Researcher: The target is H/ACA ribonucleoprotein complex subunit 2 from Perkinsus, or possibly one domain of it, and the binder is a 78-residue minibinder.

Target sequence: MSDTEAPTATTTLYVSPIADPLMGGKLNARAMKLVKKAATTKCLRRGVPEVLKAIRKGQKGMILLAADVYPVDVIAHVPAYCEKNGIPYAYVPSRQALGTACQTKRAASVVLVIQPKDDSTYTKTYEQVLLLKNK

Starting binder: SLRFRRTVARIKREGTRLVRRFVRKGKISRRDGREILRIIRRPAHTEEELEEIEEMVANKLFDKNKEAFVLFMDIISQ

The predicted pose of the binder on its target:
């Protein structure tokens, strides 16, 4: 039988086998802070259709994907799309935490943080997360 | 808790070593190093106080030397 039985929705034990790079611990906390700041200033796109549409239209930014999305196929095409379009991306452990950072009660599987302008309130945090994902 | 106090001690010890190493190699100025070490030495009795110290140190390191920032983030992440 398959070893792919779905994990429970209330745990953080499931991590997608393709979740690379994965931001855990304090790195994740900083990524969630970034998402919250971007959401507050309406510089965030949420959801696979909206995010892919923004990328097709040339929107610059950084993509954060939840590593606990099951089945993995739901968002597995996003990394390749990011690589093709030169968009930096990383995984975060929890779709629920990502949704909370977006200031919503729903889980979020993928978000685009729009590239900040010079005077954006989230610029420093954005650059920090971008640097940490590439280490 | 005892685990928390051990974590604080480790972060202070490793953070201090990192800052001193970067000052010794000329990658961070002596003045900036002293300022950052002053922050690291602040007492931390709660998670909230520790997080404040971590945030202040991380942001100052990011401003002065991005390699030091990345290494510090590694220290506080484990």
């Amino acid at each position: 039988m398959s070893d792919t039985e779905a994990p429970t929705a209330t745990t953080t034990l499931y991590v997608s086998p393709i979740a690379d790079p994965l931001m855990g611990g304090k790195l994740n906390a900083r990524a969630m802070k970034l998402v919250k700041k971007a959401a507050t200033t309406k510089c965030l796109r949420r959801g696979v259709p909206e995010v892919l549409k923004a990328i097709r239209k040339g929107q610059k930014g950084m993509i954060l994907l939840a590593a606990d999305v099951y089945p993995v196929d739901v968002i597995a095409h996003v990394p390749a799309y990011c690589e093709k379009n030169g968009i930096p991306y990383a995984y975060v452990p929890s779709r629920q935490a990502l949704g909370t950072a977006c200031q919503t009660k729903r889980a979020a599987s993928v978000v685009l943080v729009i590239q900040p302008k010079d005077d954006s309130t989230y610029t420093k945090t954005y650059e920090q997360v971008l640097l940490l994902k590439n280490k | 808790s005892l685990r928390f106090r051990r974590t604080v001690a480790r972060i202070k010890r490793e953070g201090t070593r990192l800052v001193r190493r970067f000052v010794r190699k000329g990658k961070i100025s002596r003045r900036d190093g002293r300022e950052i070490l002053r922050i690291i030495r602040r007492p931390a009795h709660t998670e909230e106080e520790l997080e404040e110290i971590e945030e202040m140190v991380a942001n100052k390191l990011f401003d002065k030397n991005k390699e030091a920032f990345v290494l510090f983030m590694d220290i506080i992440s484990q």

What is the site like?

Modeller: It is mostly helical and rich in positive charge. The target offers Lys26, Arg30, Lys33, Lys124 and, in a loop, Lys135, along with Glu127, Gln128 and the hydrophobic Leu27, Leu131 and Leu132. The binder meets them with its third and fourth helices. Every structure and every effect on binding discussed here is computed, not measured.

Researcher: Does binding rise after the binder swaps Phe62Trp + Phe69Leu + Val70Phe?

Modeller: No, it is predicted to fall sharply. In the starting binder, Phe62 on helix 3 lies against the target's Lys124, Glu127, Gln128 and Leu131. On helix 4, Phe69 covers target Gln128, Leu131 and Leu132, while Val70 meets Leu131 and Lys135. The mutant cannot be placed reliably on the target. Resizing these neighbours together may spoil their fit, but no single swap can be blamed.

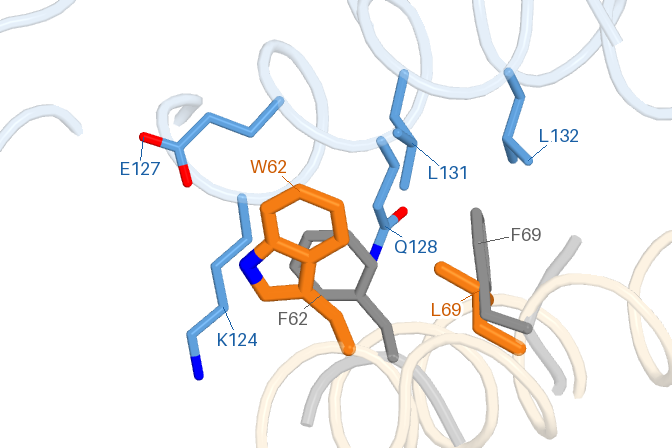
Phe62Trp and Phe69Leu near target Lys124, Glu127, Gln128, Leu131 and Leu132, with old side chains gray, new ones orange and target residues blue. Only one of the repeated predictions is pictured each time, with dashes for its possible hydrogen bonds; some don't hold up in repeat predictions, and the text doesn't count them.

Researcher: I'm worried Thr7Ala + Thr46Arg + Glu55Asp might wreck binding. Should I be?

Modeller: No, the prediction is about unchanged. Binder positions 7, in helix 1, and 46, in a loop, have no lasting contact with the target before or after. On helix 3, the shorter Asp55 keeps the salt bridges to target Arg30 and Lys33, so either acid seems to serve. Binder Glu47 gains a bridge to target Lys26, and binder Met73 loses touch with Arg30. The starting design remains the current lead.

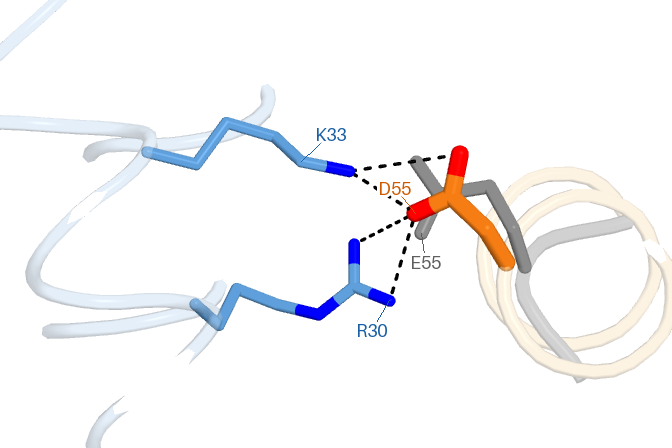
Glu55Asp beside target Arg30 and Lys33.

Researcher: Good or bad for binding: Glu54Asn + Glu55Asp + Asp74Tyr?

Modeller: Neither, as modelled, so the swaps are dropped. Binder Asn54, on helix 3, gives up the salt bridge to target Lys26. Tyr74, on helix 4, trades a bridge to target Lys135 for a hydrogen bond to its backbone. Asp55 keeps its bridges, while target Arg30 gains a hydrogen bond from binder Asn59 and loses Met73. Either the lost bridges matter little or the new bonds compensate.

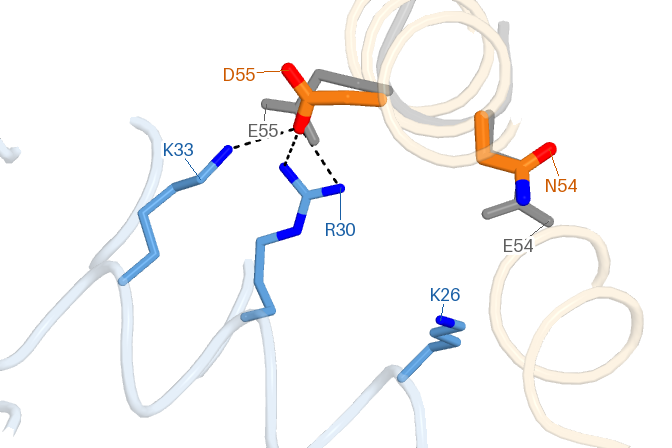
Glu55Asp and Glu54Asn with target Lys26, Arg30 and Lys33.

Researcher: Tell me whether binding rises after Met73Phe.

Modeller: Yes, the predicted rise is large, and this mutant becomes the current lead. Binder Met73, on helix 4, rests against the target's Lys26, Leu27, Arg30 and Leu132. Phe73 has the same partners, although binder Ile76 comes away from Lys26. The gain therefore probably lies in the quality of the fit: a flat, rigid ring may suit those leucines and the carbon stems of lysine and arginine better than flexible methionine.

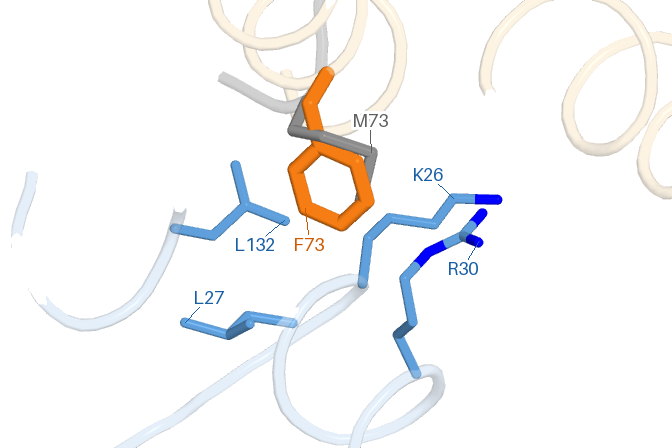
Met73Phe among target Lys26, Leu27, Arg30 and Leu132.

Researcher: Should I worry that Val70Leu will hurt binding?

Modeller: No, it seems to leave predicted binding alone. The binder's longer Leu70 keeps target Leu131 and Lys135 and also reaches Leu132, while binder Glu55 loses its bridge to target Arg30. The extra hydrophobic contact brings no net benefit, so Val70 stays.

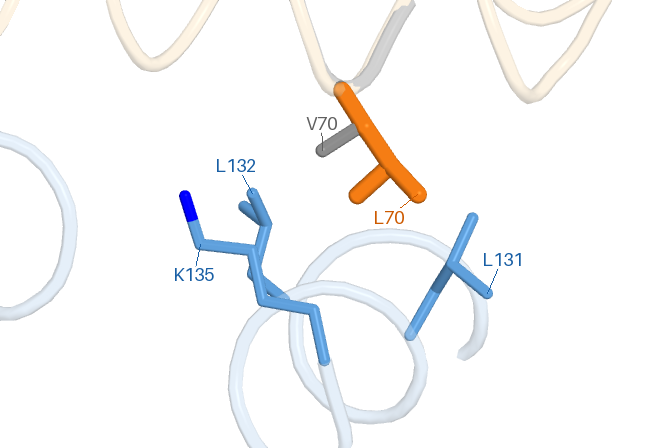
Val70Leu next to target Leu131, Leu132 and Lys135.

Researcher: Is Glu55Asp + Phe62Met + Asp63Ser good or bad?

Modeller: Bad, with a large predicted loss against the current lead. Binder Met62 still touches target Glu127, Gln128 and Leu131, but not Lys124. Next door on helix 3, Ser63 cannot form the salt bridge that Asp63 makes with that same lysine. Asp55 holds its bridges and is tolerated in earlier mutants, so I suspect the weaker grip around Lys124, without being able to separate the swaps.

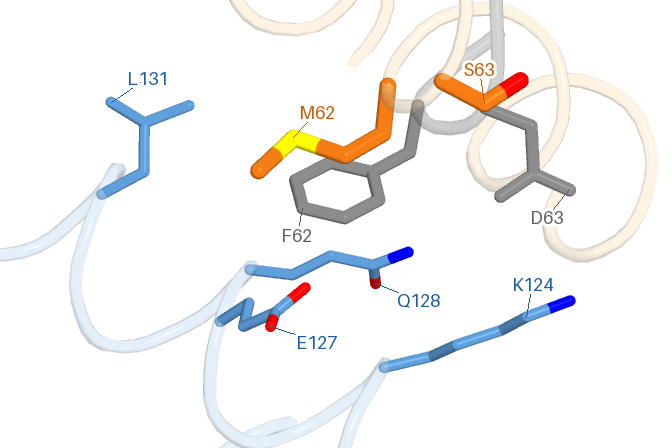
Phe62Met and Asp63Ser facing target Lys124, Glu127, Gln128 and Leu131.

Researcher: Does binding go up with Phe62Trp + Asp63Glu + Ser77Thr?

Modeller: No, it is expected to drop steeply. Binder Trp62 keeps the phenylalanine's partners, Glu63 still pairs with target Lys124, and Thr77, on helix 4, touches target Lys26 as serine does. Only binder Phe69's contact with target Leu131 disappears. Each new side chain is bigger, so crowding is possible, but the contacts explain little of so large a loss.

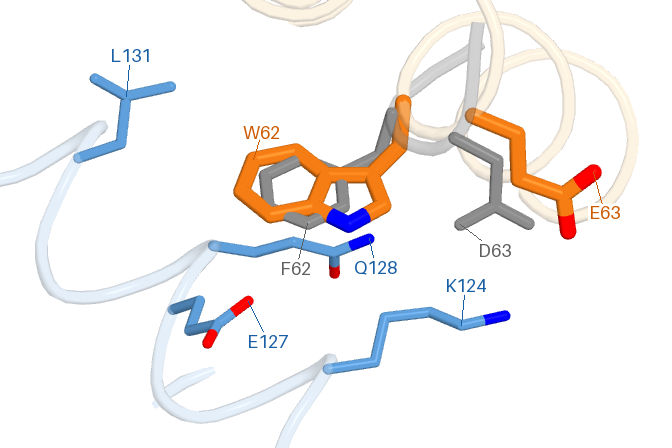
Phe62Trp and Asp63Glu alongside target Lys124, Glu127, Gln128 and Leu131.

Researcher: I'm uneasy about Ser77Tyr. Should I be?

Modeller: Yes, binding is predicted to worsen greatly. Binder Tyr77 still lies against target Lys26, but target Arg30 loses both Glu55 and Phe73 of the binder. Glu55 picks up target Lys37, and binder Asp74 settles against Lys135. A bulky ring at the end of helix 4 may shift how the binder sits, though that is only an inference.

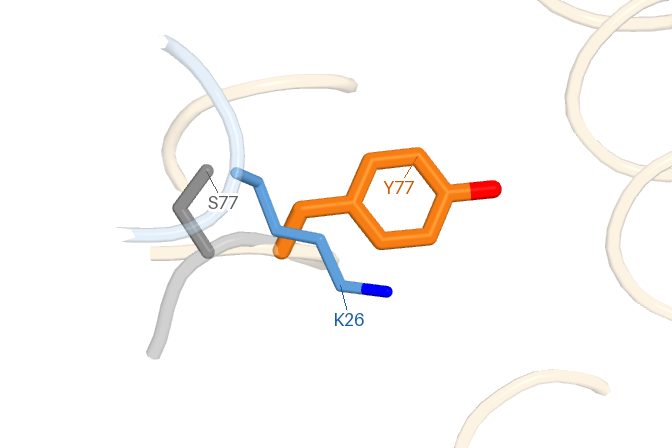
Ser77Tyr beside target Lys26.

Researcher: Good or bad for binding: Phe62Leu?

Modeller: Very bad, by the prediction. Binder Leu62 only grazes target Lys124, Glu127, Gln128 and Leu131, which the phenyl ring covers. Binder Val70 gains target Leu132, while Glu55 and Phe73 let go of target Arg30. Leucine is hydrophobic too, so this patch apparently also needs the ring's reach and shape.

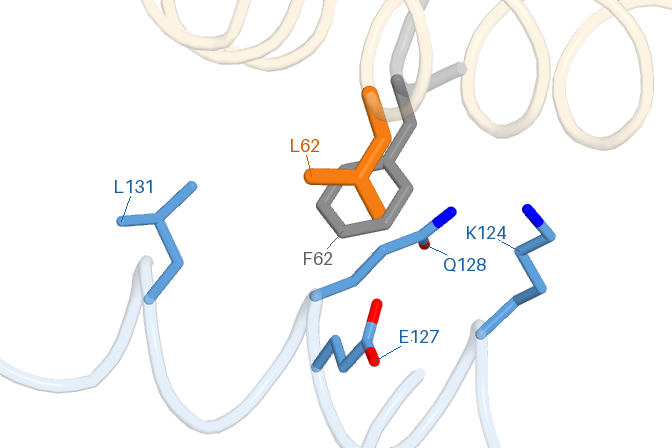
Phe62Leu with target Lys124, Glu127, Gln128 and Leu131.

Researcher: Does Phe62Gln raise binding?

Modeller: No, it lowers predicted binding considerably. Binder Gln62 touches target Lys124 and Gln128, hydrogen bonding to the backbone of the first and also to the second. However, it abandons Glu127 and Leu131, and the shifts elsewhere match those with leucine. The new hydrogen bonds, which must compete with water, seem a poor exchange for broad aromatic contact.

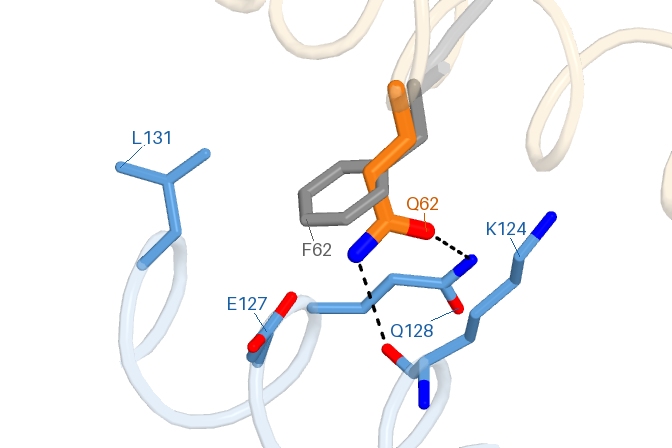
Phe62Gln near target Lys124, Glu127, Gln128 and Leu131.

Researcher: Could Glu54Lys + Glu55Ile + Phe69Tyr wreck binding?

Modeller: Yes, the prediction is far worse, with no dependable arrangement of the complex. The binder gives up the acids that pair with target Lys26, Arg30 and Lys33, and adds a positive charge near them. Tyr69 also brings a hydroxyl to the patch formed by target Gln128, Leu131 and Leu132. Any of these could contribute.

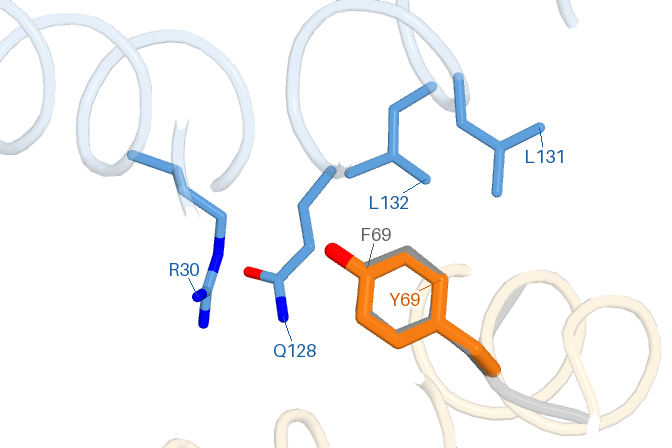
Phe69Tyr, laid onto the earlier design's pose, with target Arg30, Gln128, Leu131 and Leu132.

Researcher: Is Ala58Lys good or bad for binding?

Modeller: Bad, as computed. Binder Ala58, on helix 3, just brushes target Arg30 and Gln128. Lysine is long enough to lie against Arg30, but that puts like charges close together, and binder Phe73 loses its contact with the arginine. Repulsion probably outweighs the added contact.

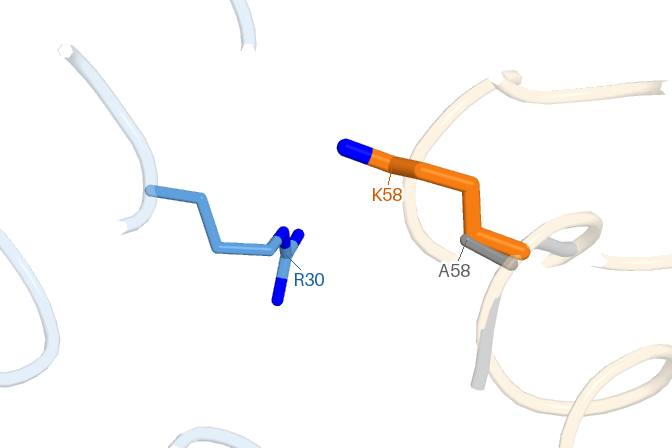
Ala58Lys next to target Arg30.

Researcher: Tell me whether binding rises after Glu55Asp + Ala58Leu + Phe73His.

Modeller: Yes, it is predicted to rise, and this mutant becomes the current lead with all three swaps. Binder Leu58 rests against target Arg30 without bringing a positive charge, and Asp55 keeps the bridges to Arg30 and Lys33. His73, a smaller and more polar ring, retains target Lys26, Leu27 and Leu132 but not Arg30, while binder Ile76 regains Lys26. Leucine may be taking over the job of covering the arginine, but the credit belongs to the combination.

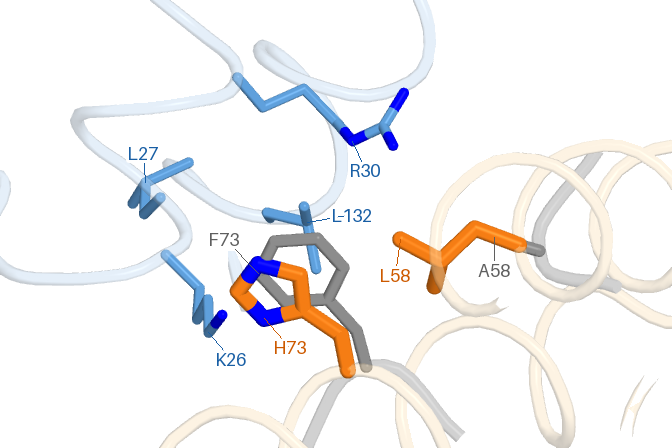
Phe73His and Ala58Leu among target Lys26, Leu27, Arg30 and Leu132.

Researcher: I'm worried about Phe69Trp. Should I be?

Modeller: Yes, binding is expected to suffer badly. Binder Phe69 sits against target Gln128, Leu131 and Leu132, but with tryptophan no trustworthy placement of the binder emerges. The double ring may be too large for that space, though there are no new contacts to check this against.

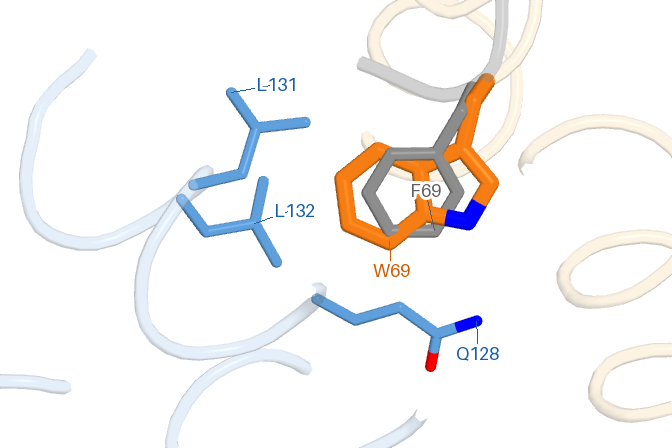
Phe69Trp with target Gln128, Leu131 and Leu132.

Researcher: Good or bad: Phe69Ile?

Modeller: Bad, and the modelled loss is large. Binder Ile69 keeps only target Leu131. Binder Phe62 also loses target Gln128 and Leu131, and Ser77 loses Lys26, which a new hydrogen bond from the Leu58 backbone to Gln128 does not offset. The ring at 69 appears to support its neighbours' contacts as well as making its own.

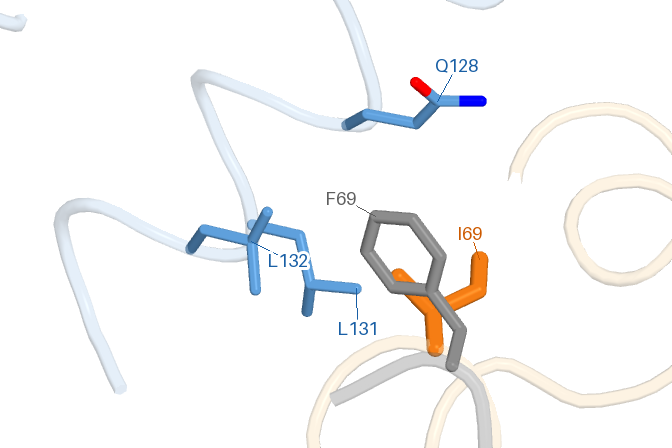
Phe69Ile beside target Gln128, Leu131 and Leu132.

Researcher: Does binding improve with Glu47Pro + Asp63Val + Phe69Leu?

Modeller: No, it falls a long way in the prediction. Binder Leu69 reaches only target Leu132, and Val63 forfeits the salt bridge to target Lys124. Position 47, early in helix 3, has no stable target contact either way. Binder Leu58, Phe62 and His73 lose target Arg30, Lys124 and Lys26 respectively, though binder Glu51 gains a bridge to Lys33. The loosening resembles that with Ile69, but the other swaps may share the blame.

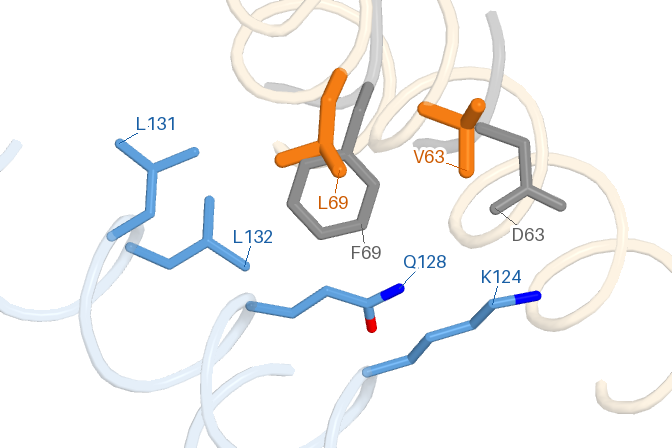
Phe69Leu and Asp63Val near target Lys124, Gln128, Leu131 and Leu132.

Researcher: Should I fear for binding with Phe69His?

Modeller: Yes, it is predicted to be much weaker. Binder His69 keeps target Gln128 and Leu132 but misses Leu131. A ring alone is apparently not enough here, and histidine is probably too small and polar to cover both leucines.

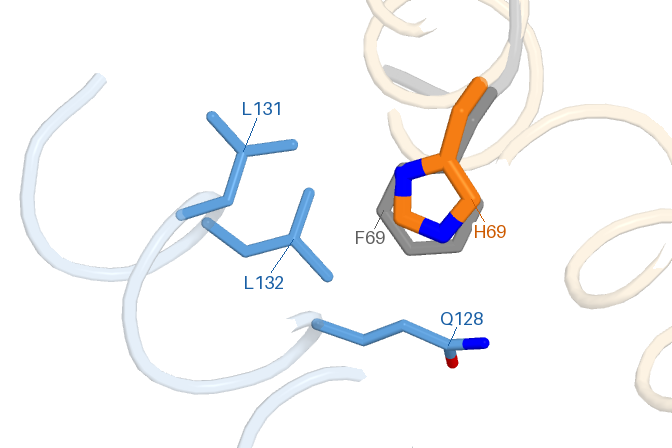
Phe69His facing target Gln128, Leu131 and Leu132.

Researcher: Which design comes out best overall?

Modeller: The one carrying Glu55Asp + Ala58Leu + Met73His relative to the start. Its predicted binding is far better than the starting binder's, and its interface is modelled with confidence.

Final binder: SLRFRRTVARIKREGTRLVRRFVRKGKISRRDGREILRIIRRPAHTEEELEEIEDMVLNKLFDKNKEAFVLFHDIISQ

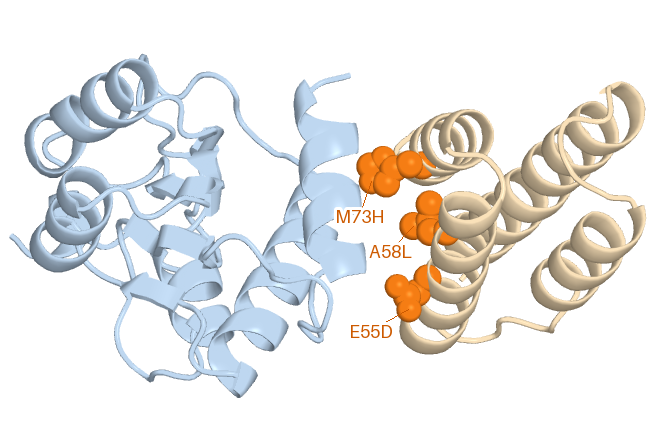
The whole final complex, with the target pale blue, the binder pale orange and the side chains that differ from the start as orange spheres.

Researcher: So what does this target want from a binder?

Modeller: The predictions favor phenylalanine at binder positions 62 and 69, covering the target surface from Lys124 to Leu132. Every mutant that replaces either fares far worse, whether the substitute is larger, aliphatic or polar. They also favor a ring at 73, against target Lys26, Leu27 and Leu132: phenylalanine beats methionine, and histidine works in combination with Leu58 and Asp55.

Around that core, the best design has an acid at 55 for target Arg30 and Lys33, and uncharged Leu58 against Arg30. Asp63, paired with target Lys124, looks worth keeping, though it is never changed alone. The acids at 54 and 74 seem more negotiable, and position 70 takes valine or leucine. The predictions argue against positive charge beside Arg30, a bulky ring at 77, and trading the phenyl ring at 62 for hydrogen bonds.